An acidic protein surface with exposed hydrophobic side chains poses a double problem: a binder has to cover the greasy parts without burying carboxylates that lack a partner. Here that surface belonged to an acyl carrier protein from an unclassified Pseudomonas, and the binder was a nanobody. Every structure and every effect on binding below was computed, not measured.

Target: METKRDKTQLTKAIIDLFVSTIGFIPRDAVTLKTNFIRDFAIIDDDLTCFMMQVKWQYQLKPEAGDWERIETIEEVVDLILAKPDL

Starting nanobody: QVQLVESGGGLVQAGGSLRLSCAASGFTDGIIYTHWYRQAPGKEREWVAAIPFRNNATHYADSVKGRFTISRDNAKNTVYLQMNSLKPEDTAVYYCNVVARIRPLRYEHYWGQGTQVTVSS

Co-folded model of the target and the binder:
């Protein structure tokens, strides 16, 4: 019996990863709608590090088009949820 | 080396207002963010509000939204916390936290000594 992935649980994990990687953002300031650039003015190099950690942890394929348009926590979560189970 | 001085605390009745100030001096290069935190006796330090250095995309804890406003005066190197409709639950030592980015993913946090806010019923 496969355990269904829960968007709520994944959201918590992605927010935890974001806060641990970007070490100045209070967890209470982060939501699904958080925009990486507009809301926190995160420097591009730091955001790249976070996105690489997401790619590695969730074994996502490095397709440039998918990542160029991601601006929010929800879009990261949705990208992971769209990945087919193996 | 960033030095921070908080001021503006005091005793106020419930429903009243206070304006806290956080004045930064010294080497302020690389400052990216300022937070306000608070800590009541016997409790963990709690995040209250934040303002980025580059813009006015302010953020607030749910417990203070609509009552508190964070702002910045760049000419004075000062960040303010306007606190309105104060409640006894807002009683705490309020701390200013300034963040500087020294290199990718390396942040230094500077803390003031705190200013006491006491809200009586």
């Amino acid at each position: 019996m496969e355990t269904k992935r829960d968007k709520t649980q994944l959201t918590k994990a992605i927010i935890d990863l974001f806060v641990s990687t970007i070490g100045f953002i209070p967890r209470d300031a982060v939501t699904l709608k958080t925009n990486f650039i507009r809301d926190f003015a995160i420097i591009d190099d730091d955001l790249t590090c976070f996105m690489m950690q997401v790619k590695w942890q969730y074994q996502l394929k490095p397709e440039a088009g998918d990542w160029e348009r991601i601006e929010t926590i929800e879009e990261v979560v949705d990208l992971i949820l769209a990945k087919p189970d193996l | 080396q960033v030095q921070l001085v908080e001021s503006g605390g005091g005793l106020v009745q419930a429903g009243g207002s206070l304006r806290l100030s956080c004045a930064a001096s010294g080497f302020t290069d690389g400052i990216i963010y300022t937070h306000w935190y608070r800590q009541a006796p016997g409790k963990e330090r709690e995040w209250v509000a934040a303002i980025p250095f580059r813009n006015n995309a302010t953020h607030y804890a749910d417990s203070v939204k609509g009552r508190f406003t964070i702002s910045r005066d760049n000419a004075k190197n000062t960040v303010y916390l306007q606190m309105n409709s104060l409640k006894p639950e807002d009683t705490a030592v309020y701390y200013c936290n300034v963040v500087a980015r020294i290199r990718p993913l390396r942040y230094e946090h500077y803390w003031g000594q705190g200013t006491q806010v006491t809200v009586s019923s």

Numbering is sequential along each chain, with no antibody scheme. In the starting model, the binder's CDR1 and CDR3 surrounded the target's loop residue F24, CDR2 lay against the target's helical R38 to F40, and CDR3 also reached a helix bearing target D46 and C49. Each design was compared with the parent sequence, meaning the best one so far.

Under P to L at position 104 and L to W at position 105, both in CDR3, predicted affinity went down. L105 had packed against target T21, D46 and C49, with a backbone hydrogen bond to D46, while P104 only grazed the helix. The variant had no reliable pose. Tryptophan may have been too bulky, but the substitutions were not separated.

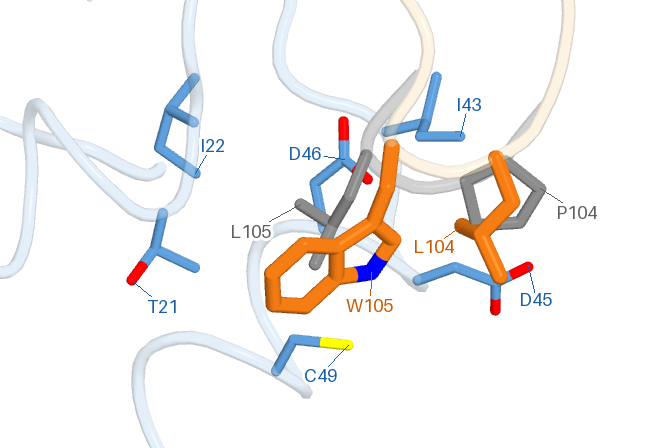
P to L at 104 and L to W at 105 near target T21, D46 and C49, with old side chains gray, new ones orange and target residues blue. Here and below, any dashes link polar atoms that lie close in one sampled model; only those that persist from model to model count as bonds in the text.

Relative to the parent sequence, A to V at position 57 (CDR2) with P to T at position 104 was predicted to favor complex formation, and both were kept. T104 brushed target C49 as well as D45 and D46. However, V57 lost alanine's packing on target D39, and the hydrogen bond from binder N55 to target R38 disappeared, so the contacts did not explain the gain.

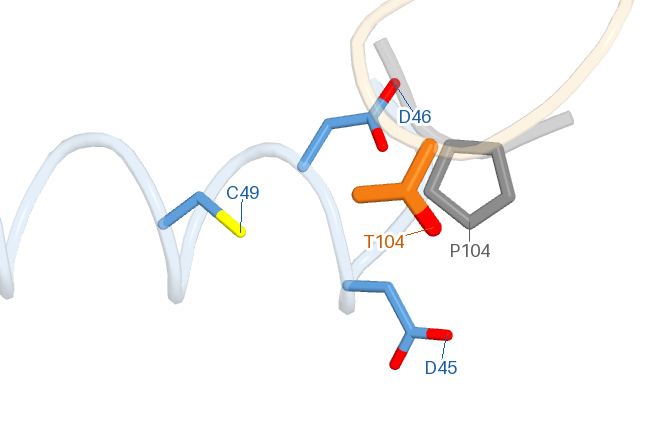
P to T at 104 beside target D45, D46 and C49.

R to V at position 54 (CDR2) with T to I at position 104 came out stronger in prediction and became the new parent sequence. R54 had no steady partner, whereas valine lightly touched target A41. Isoleucine turned glancing contact with target D45, D46 and C49 into real packing. Its larger hydrocarbon surface plausibly helped, though either substitution could have contributed.

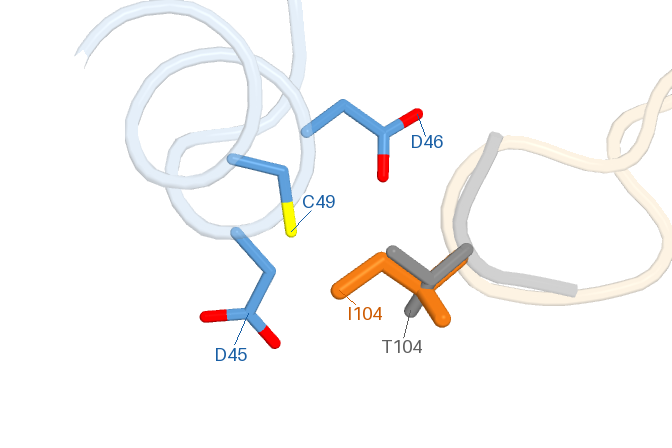
T to I at 104 beside target D45, D46 and C49.

Applied together, Y to I at position 33 (CDR1) and R to F at position 101 (CDR3) were predicted to be very detrimental. Y33 had packed on target F24 and F40, while R101 lay on target I43 and formed a salt bridge with D46. No dependable pose emerged. Phenylalanine cannot pair with a carboxylate, but this design alone could not assign blame.

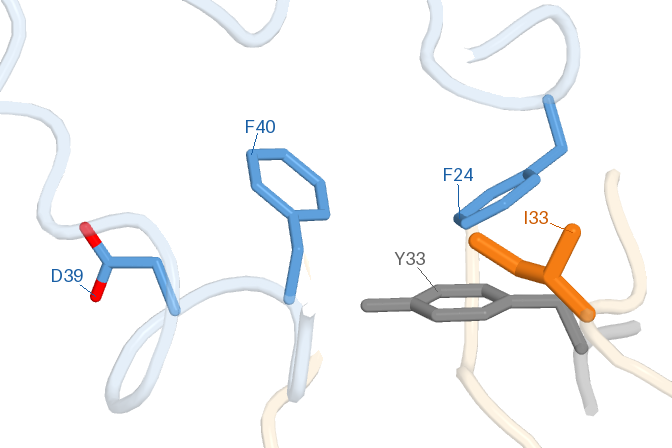
Y to I at 33 near target F24, D39 and F40.

The variant with only Y to P at position 33 was modelled as a severely compromised binder, with no settled pose. Proline restricts the backbone and lacks an amide hydrogen, so it may have distorted the segment facing target F24 and F40.

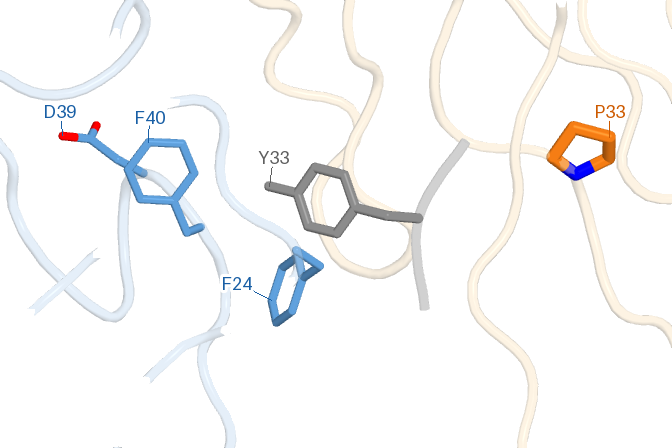
Y to P at 33, laid onto the earlier pose, near target F24 and F40.

With V to T at position 99 and L to N at position 105, the binder was predicted to underperform the parent sequence badly. These CDR3 residues had covered target F24 and the T21/C49 patch, respectively. Both became polar, which probably made them costlier to bury, and the complex could not be placed reliably.

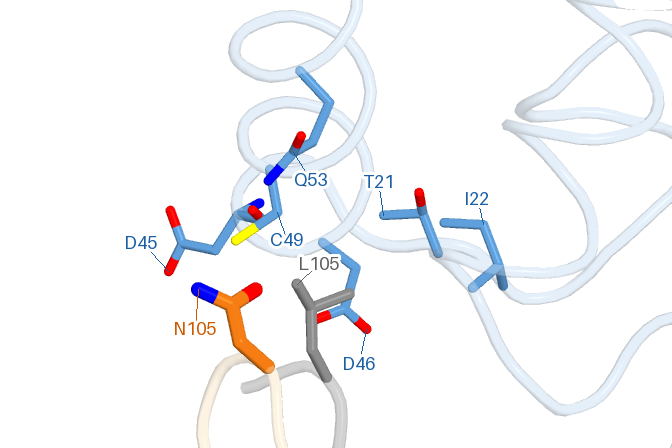
L to N at 105 near target T21, D46 and C49.

Under I to W at position 32 (CDR1) and I to F at position 104, computed affinity fell sharply. W32 kept target F24 and added I43, while F104 kept target D45 and C49 but lost D46. Binder V57 and H59 lost packing and a hydrogen bond, respectively, at target D39, and binder Y107 left target I22. The larger rings may have pushed the rest of the interface out of register.

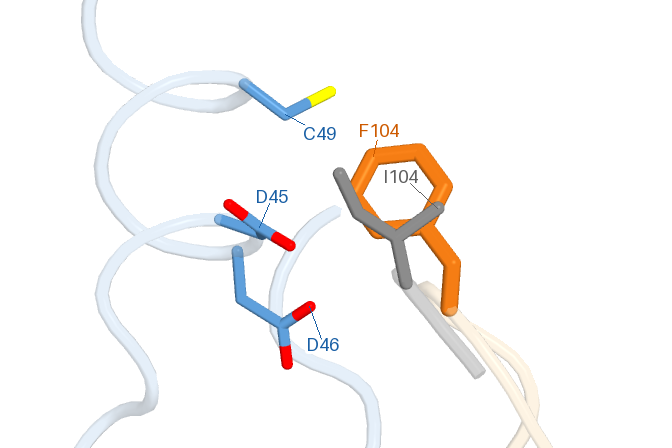
I to F at 104 beside target D45, D46 and C49.

Relative to the parent sequence, L to Y at position 105 with Y to G at position 107 strongly disfavored the modelled complex. Y107, also in CDR3, had lain across target I22, G23 and F24 and hydrogen bonded to D46. Glycine offers neither ring nor hydroxyl, and the tyrosine at 105 apparently could not compensate. The pose was uncertain.

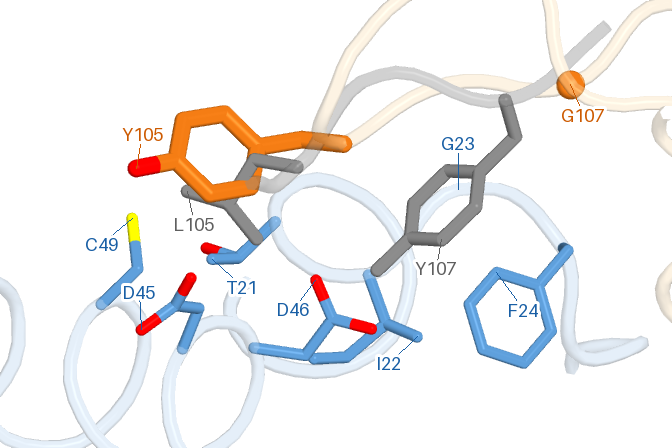
L to Y at 105 and Y to G at 107 near target T21 to F24, D46 and C49.

Y to R at position 33 was far weaker in prediction and gave no trustworthy pose. Although the target is acidic, this position faced its F24 and F40, where a charged group would probably be expensive to desolvate.

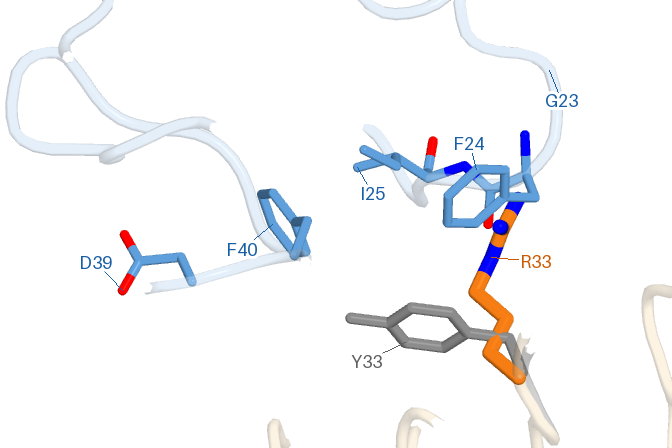
Y to R at 33, laid onto the earlier pose, near target F24, D39 and F40.

H to D at position 59 (CDR2) with L to M at position 105 was predicted to harm binding greatly. H59 had packed on target D39 and F40 and hydrogen bonded to the D39 backbone. No clear pose remained. Aspartate could have repelled D39, and methionine may have filled the leucine's place poorly.

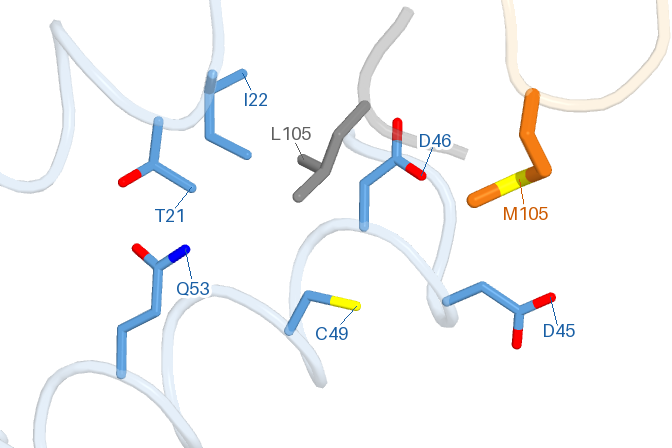
L to M at 105, laid onto the earlier pose, near target T21, D46 and C49.

The variant with R to H at position 101 behaved about like the parent sequence in the model and was not kept. Histidine still packed on target I43 and replaced the D46 salt bridge with a hydrogen bond, although binder V57 and I104 lost packing on target D39 and D46, respectively. A hydrogen bond donor thus seemed sufficient here.

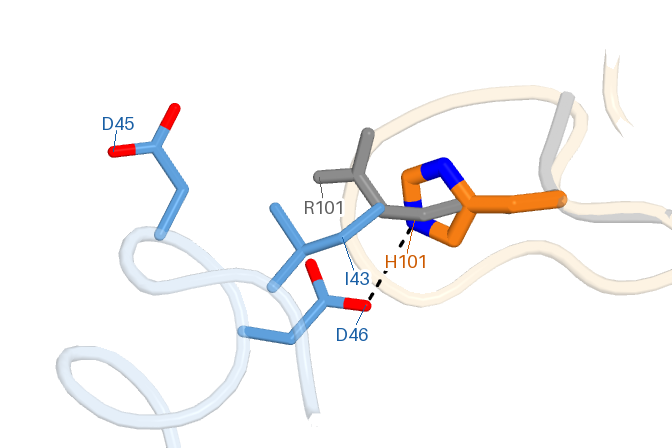
R to H at 101 near target I43 and D46.

With Y to N at position 33 and R to L at position 101, predicted performance dropped far below the parent sequence, and no pose was convincing. A polar amide would have faced the target's phenylalanines and a hydrocarbon its D46, and either mismatch could have been responsible.

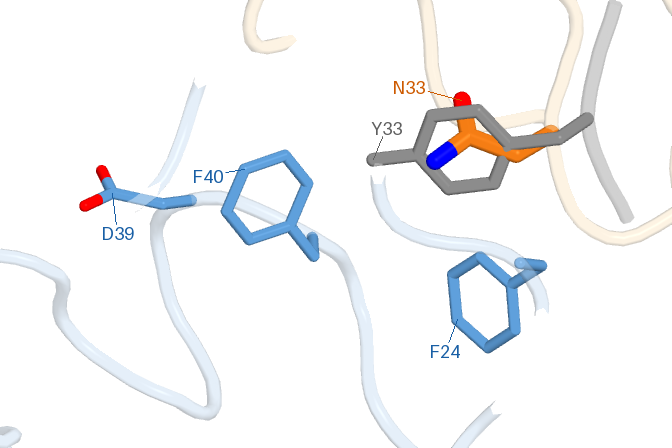
Y to N at 33 near target F24, D39 and F40.

Under L to R at position 105 alone, expected affinity plunged and the pose became unreliable. Target D46 was close by, but the hydrogen bond to it had come from the leucine's backbone. The side chain's role was packing, including on target T21 and C49, which a long, charged arginine probably did poorly.

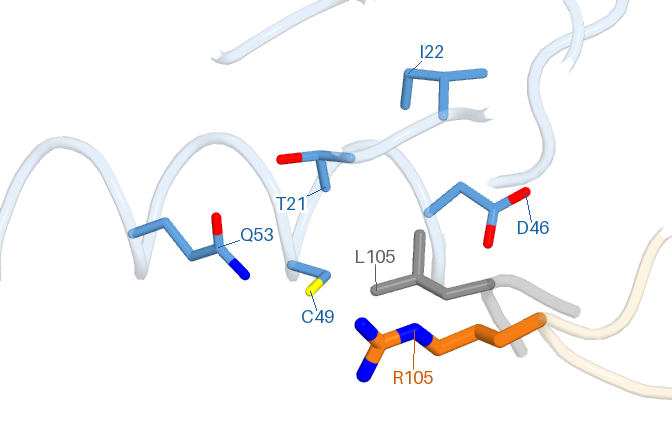
L to R at 105 near target T21, D46 and C49.

Relative to the parent sequence, N to D at position 55 (CDR2) with Y to Q at position 107 heavily disfavored the predicted complex, leaving no firm pose. N55 had only skimmed target A41, but aspartate added negative charge near an acidic surface. Glutamine could hydrogen bond, yet lacked tyrosine's broad face for target I22 to F24.

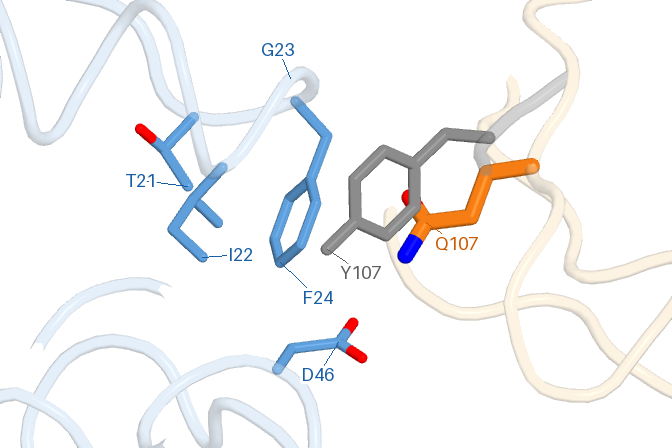
Y to Q at 107, laid onto the earlier pose, near target I22, G23, F24 and D46.

R to N at position 101 with I to Q at position 104 was computed to be much weaker, with no credible pose. Asparagine may have been too short to reach target D46, while glutamine replaced the hydrocarbon that had packed on target D45, D46 and C49.

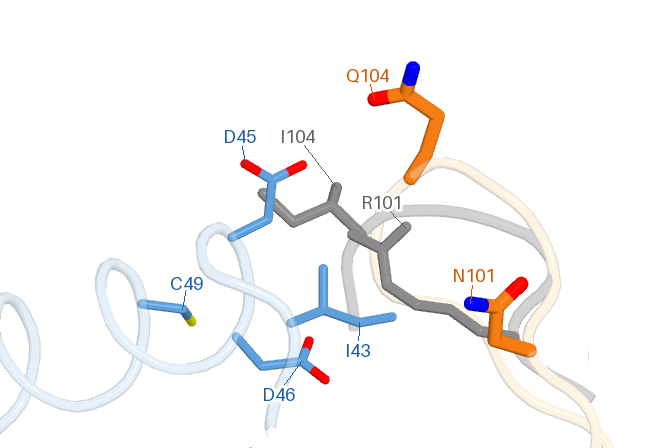
R to N at 101 and I to Q at 104 near target I43, D45, D46 and C49.

Applied alone, Y to I at position 33 was predicted to benefit binding, and it entered the parent sequence. Isoleucine still packed on target F24 and F40. Binder V54 now packed on target A41, and binder N55 regained its hydrogen bond to the target's R38 backbone, while binder V57, I104 and H109 each lost some packing. A compact hydrophobe may have let CDR2 settle differently. This also pointed to F101, alone or in combination, as the trouble in the earlier pairing.

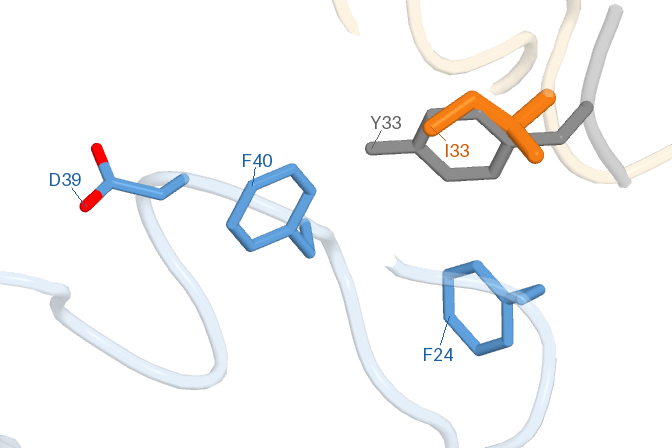
Y to I at 33 near target F24, D39 and F40.

The variant with I to F at position 32 and L to S at position 105 was a greatly compromised binder in prediction and lacked a definite pose. Phenylalanine may have crowded target F24, where I32 had packed, and serine was probably too small and polar to cover target T21 and C49.

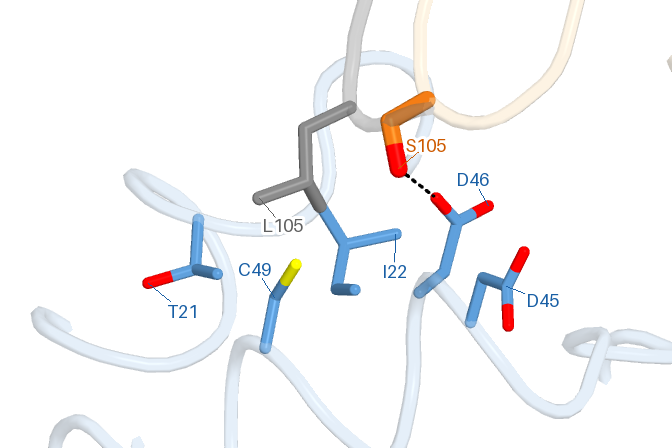
L to S at 105 near target T21, D46 and C49.

With N to I at position 55 and I to H at position 104, the binder was predicted to underperform by a wide margin. I55 traded the hydrogen bond to target R38 for packing on D39, F40 and A41, from which binder V54 withdrew. H104 kept target D45 and C49 and added packing and a hydrogen bond to D46. These contacts did not readily explain so large a loss.

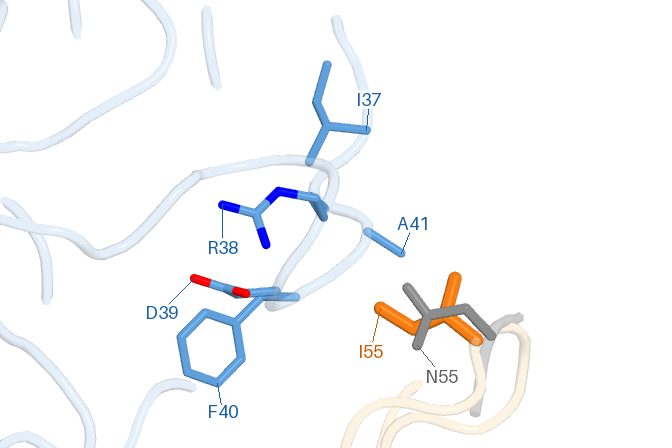
N to I at 55 beside target R38 to A41.

Under L to I at position 105 and H to V at position 109 (CDR3), modelled affinity dropped steeply, with no secure pose. Valine could not reproduce histidine's hydrogen bond to the target's G23 backbone, and isoleucine, which branches nearer the backbone than leucine, may have fitted poorly against target T21 and C49.

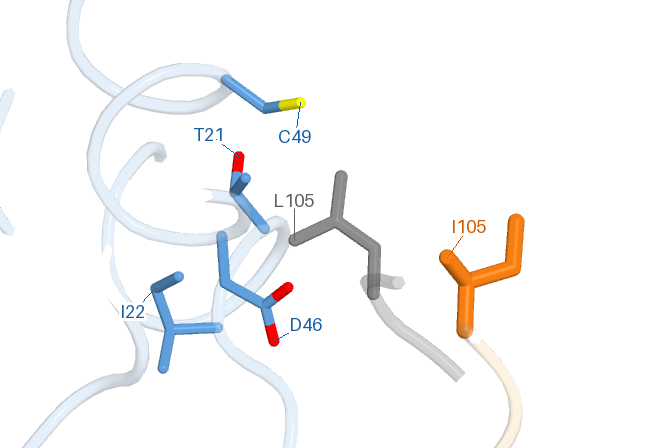
L to I at 105, laid onto the earlier pose, near target T21, D46 and C49.

The best design carried Y to I at position 33, R to V at position 54, A to V at position 57 and P to I at position 104. It was predicted to bind far better than the start, with a confidently modelled interface.

Final nanobody: QVQLVESGGGLVQAGGSLRLSCAASGFTDGIIITHWYRQAPGKEREWVAAIPFVNNVTHYADSVKGRFTISRDNAKNTVYLQMNSLKPEDTAVYYCNVVARIRILRYEHYWGQGTQVTVSS

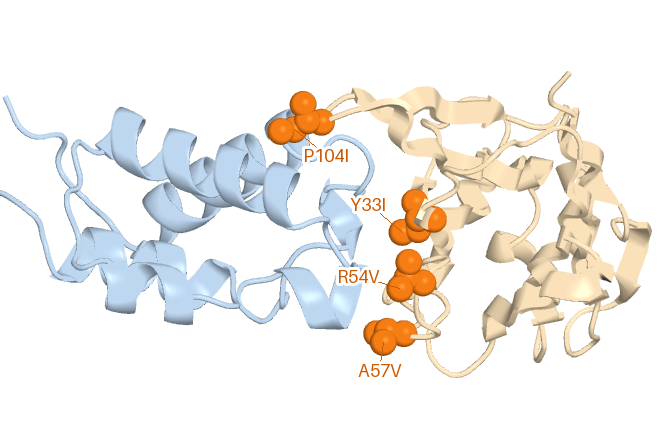
The final complex, with the target pale blue, the binder pale orange and side chains that differ from the start as orange spheres.

The predictions favored aliphatic side chains on the target's hydrophobic surfaces: binder I32, I33 and V99 around target F24, and binder I104 and L105 against the C49 helix. Every design that replaced L105 was predicted to be worse, though only arginine was tried alone. Target D46 was best served by arginine or histidine at binder position 101, together with Y107, whose ring also covered the target's I22 to F24 loop.

Around that core, the favored design kept binder H35, N55, H59 and H109 hydrogen bonded to the target's backbone, with binder V54 on target A41 and framework W47 on target P26, D28 and A29. The predictions argued against proline at binder position 33 and arginine at 33 or 105, despite the target's acidity. More tentatively, since the evidence came from paired substitutions, they disfavored large rings at 32 and 104, purely hydrophobic residues at 101, and aspartates in CDR2.